# A minibinder helix against a DUF5680 domain-containing protein

The starting design was a 71-residue minibinder that laid its first helix across the strands of its target, a DUF5680 domain-containing protein from Pseudomonadota. Binding was never measured; every structure and outcome here came from a prediction model.

Target sequence: MKFAALLGKKLKDDDVIEVLETHDMTVVYEFDRTHENMNDLYWSDSKPDGFQFGFDKDQVLYVVFLYITASEGFEPIDASTLDFPIYGTFDEAKNSFEADGISYSQSSGESGSSMYKWWIKGDFGSFTRHYQYQDGSLFRVTLSRKVSA

Starting design: GIRLNEEAKNKIQRKALQFLYIKNLEEDDVEMTVLPPEKIGPGIYEVELILKAKGKTYRLYVEIPESEVIQ

Predicted structure:
Amino acid sequence: MKFAALLGKKLKDDDVIEVLETHDMTVVYEFDRTHENMNDLYWSDSKPDGFQFGFDKDQVLYVVFLYITASEGFEPIDASTLDFPIYGTFDEAKNSFEADGISYSQSSGESGSSMYKWWIKGDFGSFTRHYQYQDGSLFRVTLSRKVSA
Amino acid sequence: GIRLNEEAKNKIQRKALQFLYIKNLEEDDVEMTVLPPEKIGPGIYEVELILKAKGKTYRLYVEIPESEVIQ
């Protein structure tokens, strides 16, 4: 499945509806629980197929979480169905981004109160692809819609 | 004390990513503090996240099932 191609589409778009119906996904509405006018959000999970959709207040798909290892009740996604490389280690991802000329950001590796350790995020134009590692192994890939500058 | 298992930590990190992407914030610019879980009902805990970025403080709340809390 080409998950990145769904980013920026709305919940009611035919392509999105097709995925929700094929994977028997239910949309859950979540009230804004922040003090910063976060706005209400929508979520839709496919636990058996290892992915979650996030939609913003305008029901625009802005983020896809892809589980490479089982977590949070998600089964691992079948990586053979993905249209992007699975980098098993942080160094593999970094080396590949550099070799391909992909702009990226990464965790600093410094100790402290970093929210995430051992992540690297490549810039693919209209979207970013974020690889997150746990105990040296790839655990989750996140695709996110880029907001225009 | 009361601690979070790896499942809860993964969920918290996911919720933080969702927030960053909505606010157009970079992970490098954010300092996150995860407060101890508090029981808010039968089988349900709540975790408060404090995110500080560029002089602003944001508060997020994440529900964690009892099975993901370590006593």

Along the helix, the binder's Asn10, Gln13 and Arg14 made hydrogen bonds, and its Lys15 paired with target Glu30. Binder Leu17, Gln18, Tyr21 and Ile22 covered a largely nonpolar surface that included target Trp43, Tyr62 and Phe65. An acidic loop after the helix reached target Trp119 and Lys121.

## The helix ends and the adjoining loop

The first candidate carried Glu7Phe and Glu46Leu, and its predicted affinity fell. Binder Glu7 had rested on target Ser71 and hydrogen-bonded to the backbone of target Glu72, whereas phenylalanine only grazed Glu72. Position 46, on a binder strand, made no lasting contact either way, so the lost hydrogen bond was the likelier cause.

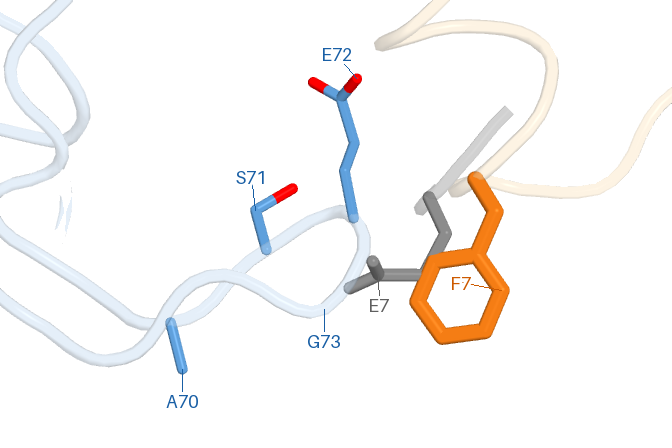
Glu7Phe beside target Ser71 and Glu72, with the old side chain gray, the new one orange and target residues blue. In every panel, a dashed line is a polar contact in that particular model; some don't hold up in repeat predictions, and the text doesn't count them.

Bearing Ile22Leu, at the helix's far end, the binder was predicted to bind more strongly. Leucine kept the contacts with target Leu41, Asp56 and Tyr62 but left Met38, while binder Tyr21 gained target Thr142. Leucine generally suits a helix better than β-branched isoleucine, which may have helped. This candidate became the running best.

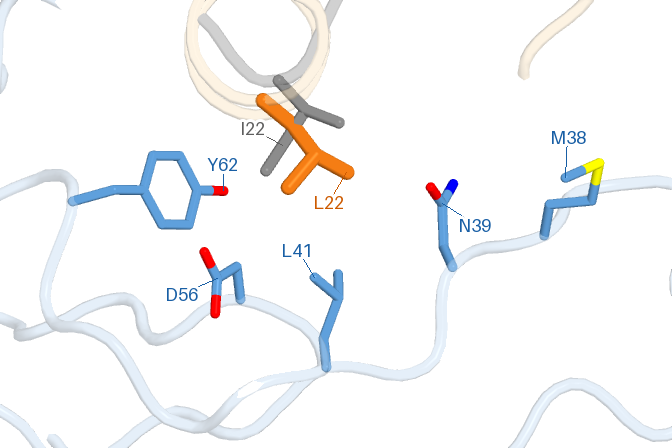
Ile22Leu among target Met38, Leu41, Asp56 and Tyr62.

The computed verdict on Ile12Ser with Glu27Ala was reduced binding. In the binder's loop, Glu27 had lain against target Trp119, with a salt bridge to Lys121 and a hydrogen bond to His130; alanine met only target Tyr116. Binder Ile12 had merely brushed the target, which suggested that the loop edit cost more.

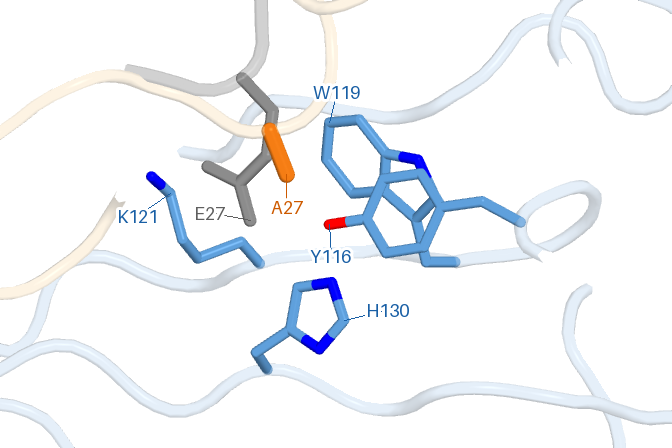
Glu27Ala with target Tyr116, Trp119, Lys121 and His130.

## The helix face over the target's strands

Leu17Gly altered the middle of the helix, and predicted affinity fell sharply. Leucine had sat against target Phe65; with glycine, the binder could not be placed reliably. Glycine probably both removed a nonpolar contact and loosened the helix.

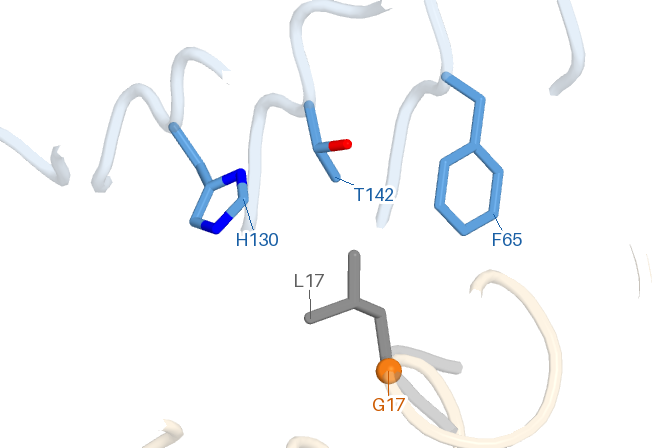
Leu17Gly near target Phe65, His130 and Thr142.

With Gln13Arg, a turn earlier, the binder was expected to bind less strongly. Arginine preserved glutamine's hydrogen bond to the backbone of target Met115 but lost that to Gln132. It also brought a positive charge close to target Lys117, a plausible source of repulsion.

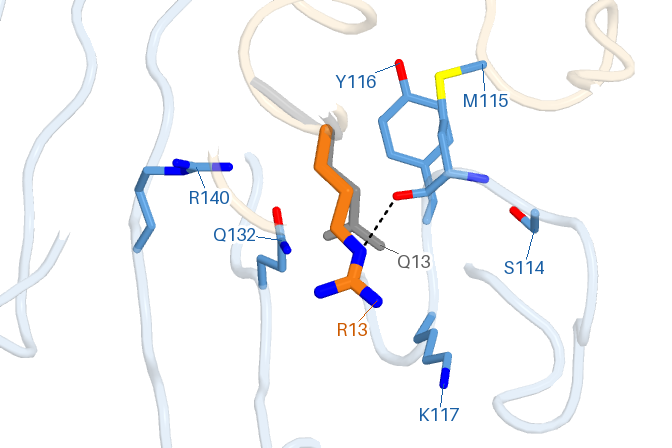
Gln13Arg beside target Met115, Lys117, Gln132 and Arg140.

For Gln13Leu with Tyr21Phe, the prediction was essentially unchanged binding. Leucine traded hydrogen bonds for packing against target Met115, Tyr116, Lys117 and Gln132. Phenylalanine kept tyrosine's contacts with target Tyr62, Val63, Thr142 and Ser144 and added His130, suggesting that the hydroxyl was dispensable. Neither edit was kept.

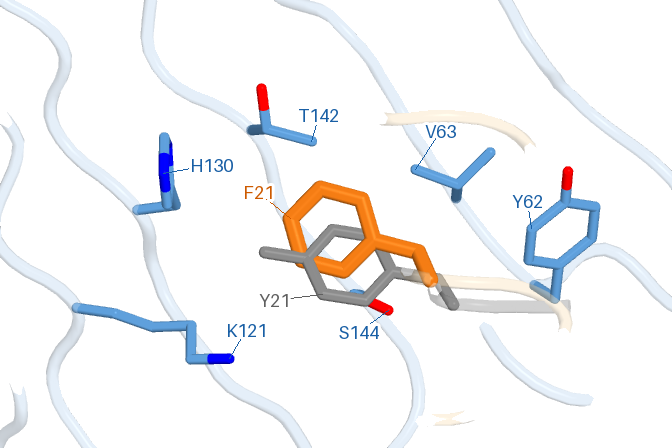
Tyr21Phe among target Tyr62, Val63, His130, Thr142 and Ser144.

## The polar flank and the surface around target Tyr62

Glu6Gln and Leu22Gly changed opposite ends of the helix, and predicted affinity rose. Binder position 6 lost a salt bridge to target Lys117 and a hydrogen bond to Gln134, while glycine left target Leu41 and Asp56 and scarcely reached Tyr62. Binder Gln18 gained packing with target Leu41, and binder Glu27 with target Lys121, but the contacts did not readily explain the improvement. Both edits entered the running best.

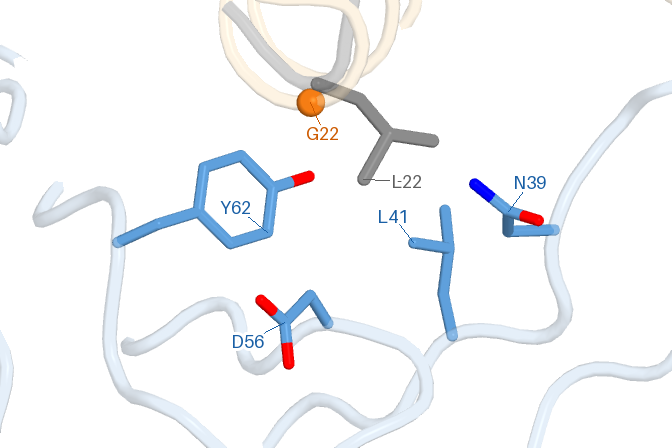
Leu22Gly beside target Asn39, Leu41, Asp56 and Tyr62.

Carrying Gln13Arg and Glu26Asp, the next candidate was modelled as binding far less strongly. Arginine again gave up the hydrogen bond to target Gln132. The shorter loop aspartate still paired with target Lys121, although binder Glu27 no longer lay against that lysine. Arginine had been unfavorable alone, but either edit could have contributed here.

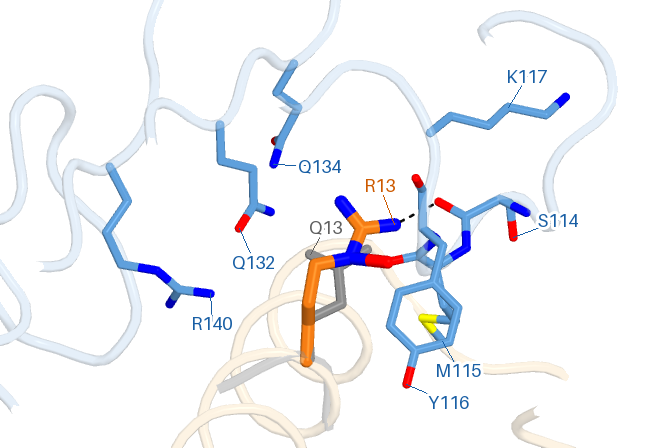
Gln13Arg with target Ser114, Met115, Lys117 and Gln132.

The modelled verdict on Gln6Ile was little change in binding. Near the helix's start, isoleucine settled against target Gln134, which glutamine had only skimmed. Nonpolar contact with this polar residue apparently offered little, and the binder kept Gln6.

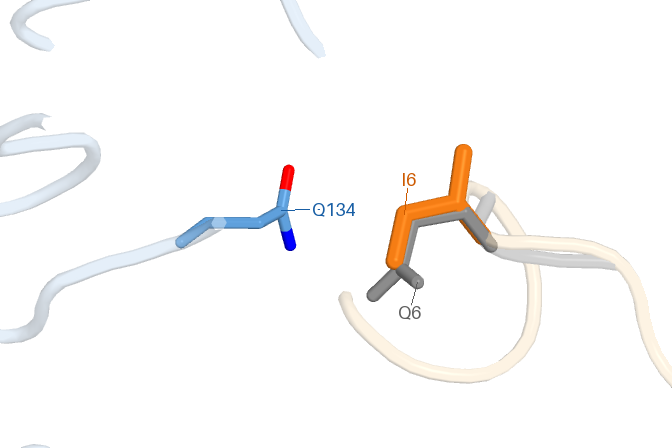
Gln6Ile next to target Gln134.

The binder was then modified through Gln18Val and Met32Ser, and its predicted affinity fell. Valine stayed against target Phe65 and exchanged Leu41 for Trp43. On the binder's first strand, serine only grazed target Met115 and Tyr116, where methionine had packed. Either that thinner contact or a β-branched residue in the helix could have been responsible.

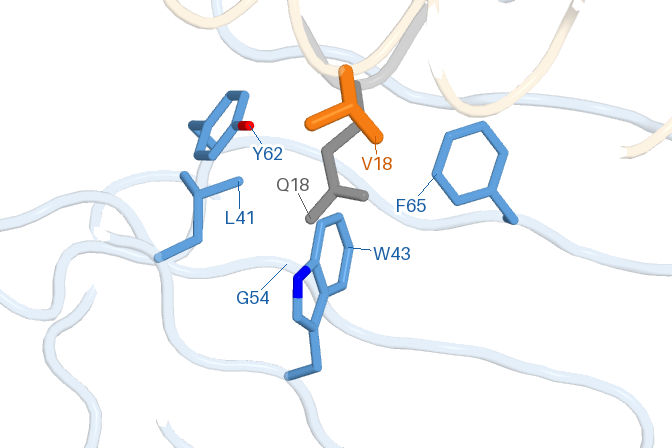
Gln18Val among target Leu41, Trp43, Tyr62 and Phe65.

Bearing Gly22Lys and Leu35Met, the binder was predicted to bind about as strongly as the running best. Lysine reached target Asn39 and Tyr62 and hydrogen-bonded to the Asn39 backbone, while binder loop position 35 still had no stable partner. The added contacts brought no evident benefit, and both edits were dropped.

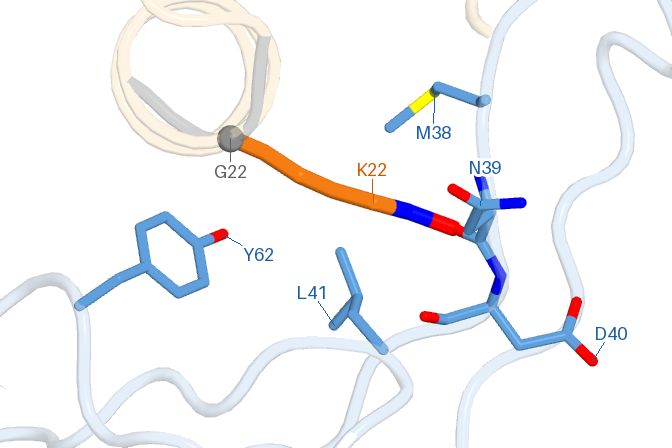
Gly22Lys beside target Asn39, Leu41 and Tyr62.

For Gln13Asp with Gly22Leu, the computed verdict was improved binding. Aspartate left target Met115, kept the hydrogen bond to Gln132 and formed a salt bridge with Arg140. Leucine again covered target Leu41, Asp56 and Tyr62, along with Asn39. An acid plausibly suited this site because target Arg140 also lay near the binder's own Arg14, though the edits' contributions could not be separated. This candidate became the running best.

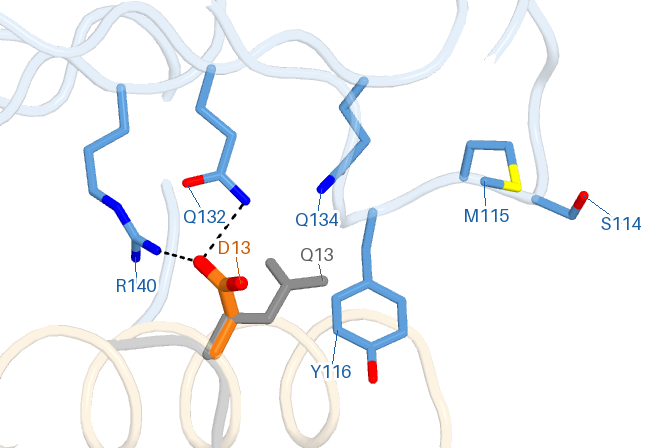
Gln13Asp with target Met115, Gln132 and Arg140.

## The central patch and its borders

Asp13Gln and Gln18Glu were introduced together, and predicted affinity dropped. Restoring glutamine removed the salt bridge to target Arg140. Glutamate at binder position 18 lost the hydrogen bond to target Gln52 and sat near the similarly charged target Glu30. Both edits thus appeared to worsen the match of charges.

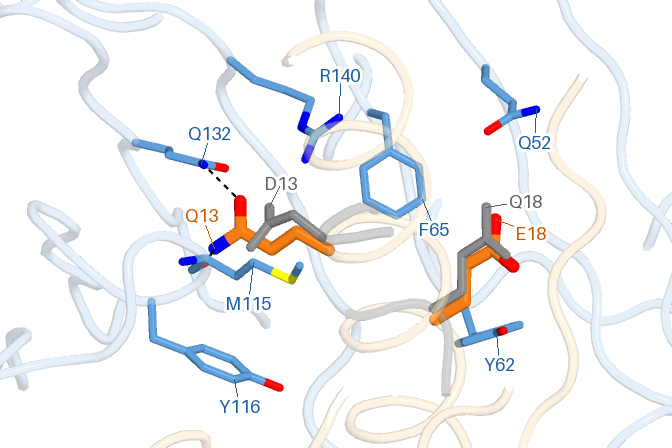
Asp13Gln and Gln18Glu with target Gln52, Phe65, Gln132 and Arg140.

With Gln18Glu and Tyr21Asn, the binder was expected to bind far less strongly. Glutamate again approached target Glu30. Asparagine hydrogen-bonded to target Ser144 but lost the ring's contacts with Val63 and Thr142. Reduced aromatic packing may have compounded the charge repulsion.

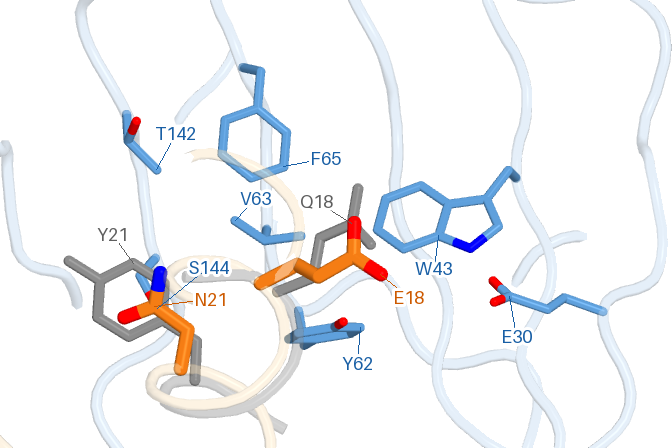
Tyr21Asn and Gln18Glu with target Glu30, Trp43, Tyr62, Val63 and Ser144.

The predicted verdict on Asn24Gln with Val34Ala was much the same binding. Either amide in the binder's loop rested on target Val147, and its strand position 34 had no persistent contact before or after. The running best stood.

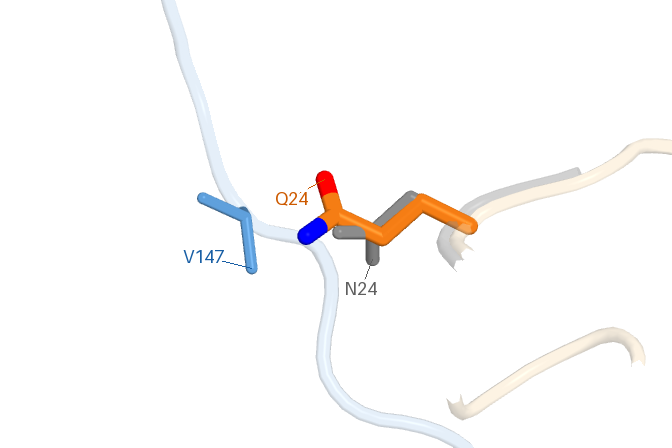
Asn24Gln next to target Val147.

Asn10Tyr and Gln18Ile replaced amides along the helix, and predicted affinity fell steeply. Tyrosine touched target Ser71 and Phe139 but lacked asparagine's hydrogen bonds to Ser71 and Gln134. Isoleucine met target Met38, Trp43 and Phe65 without the bond to Gln52, and binder Lys15 switched from target Glu30 to Glu36. Packing seemed a poor substitute for these polar links, although neither edit was tested alone.

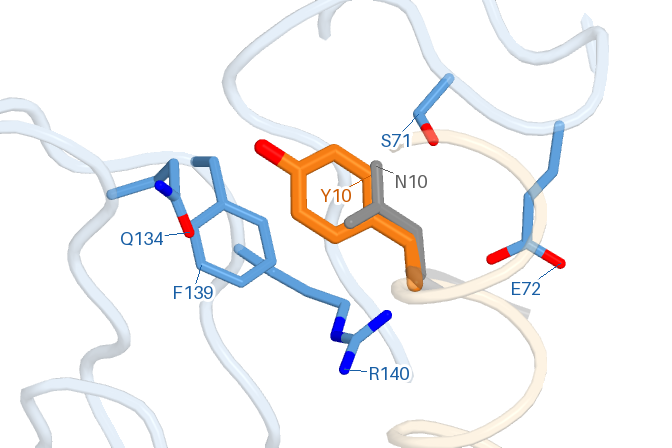
Asn10Tyr among target Ser71, Glu72, Gln134 and Phe139.

Bearing Lys9Leu, the binder was modelled as binding with roughly unchanged strength. Lysine had made no regular contact, and leucine only brushed target Met115, as might be expected at the margin of the helix's binding face. The edit was not retained.

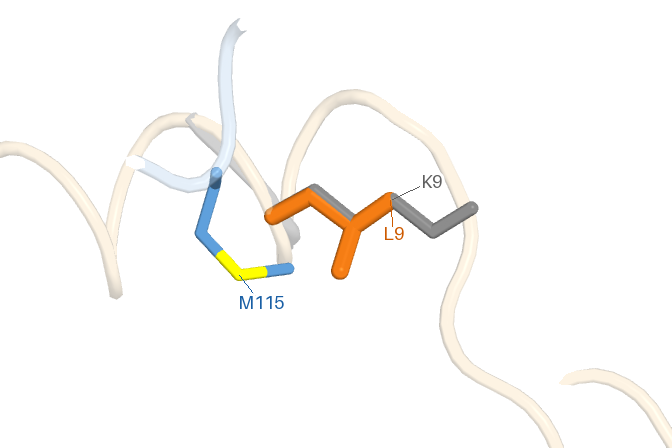
Lys9Leu near target Met115.

The computed verdict on Lys15His was greatly reduced binding. Lysine's salt bridge to target Glu30 disappeared, and histidine found no lasting partner, probably because it is shorter and mostly uncharged. Neighboring binder Arg14 also lost its hydrogen bond to target Tyr67.

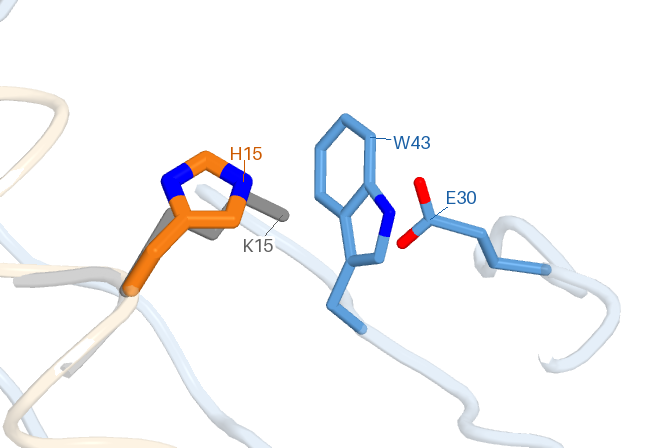
Lys15His beside target Glu30 and Trp43.

## The interface as a whole

The best design overall differed from the start by Glu6Gln, Gln13Asp and Ile22Leu, and its predicted binding was far better.

Final design: GIRLNQEAKNKIDRKALQFLYLKNLEEDDVEMTVLPPEKIGPGIYEVELILKAKGKTYRLYVEIPESEVIQ

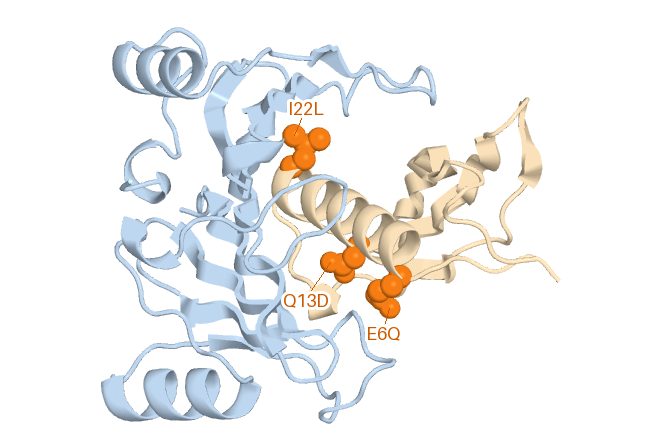
The final complex, with the target pale blue, the binder pale orange and side chains that differ from the start as orange spheres.

The predictions favored a helix that covered the target's nonpolar strand surface and matched the charges around it. Single edits gave the clearest evidence: a long, positive side chain at binder position 15 for target Glu30, and leucine rather than glycine at 17 for target Phe65. Paired edits suggested an aromatic ring at binder position 21, hydrogen-bonding amides at 10 and 18, aspartate at 13 for target Arg140, and glutamates at 7 and 27 for target Ser71 and Lys121, respectively.

Leucine was preferred to isoleucine at binder position 22, although candidates with glycine or lysine there also held up, and positions 6, 9 and 24 tolerated the changes tried. The predictions disfavored arginine at 13, glycine at 17 and histidine at 15, and, less certainly, an acidic or β-branched residue at 18 or loss of the ring at 21.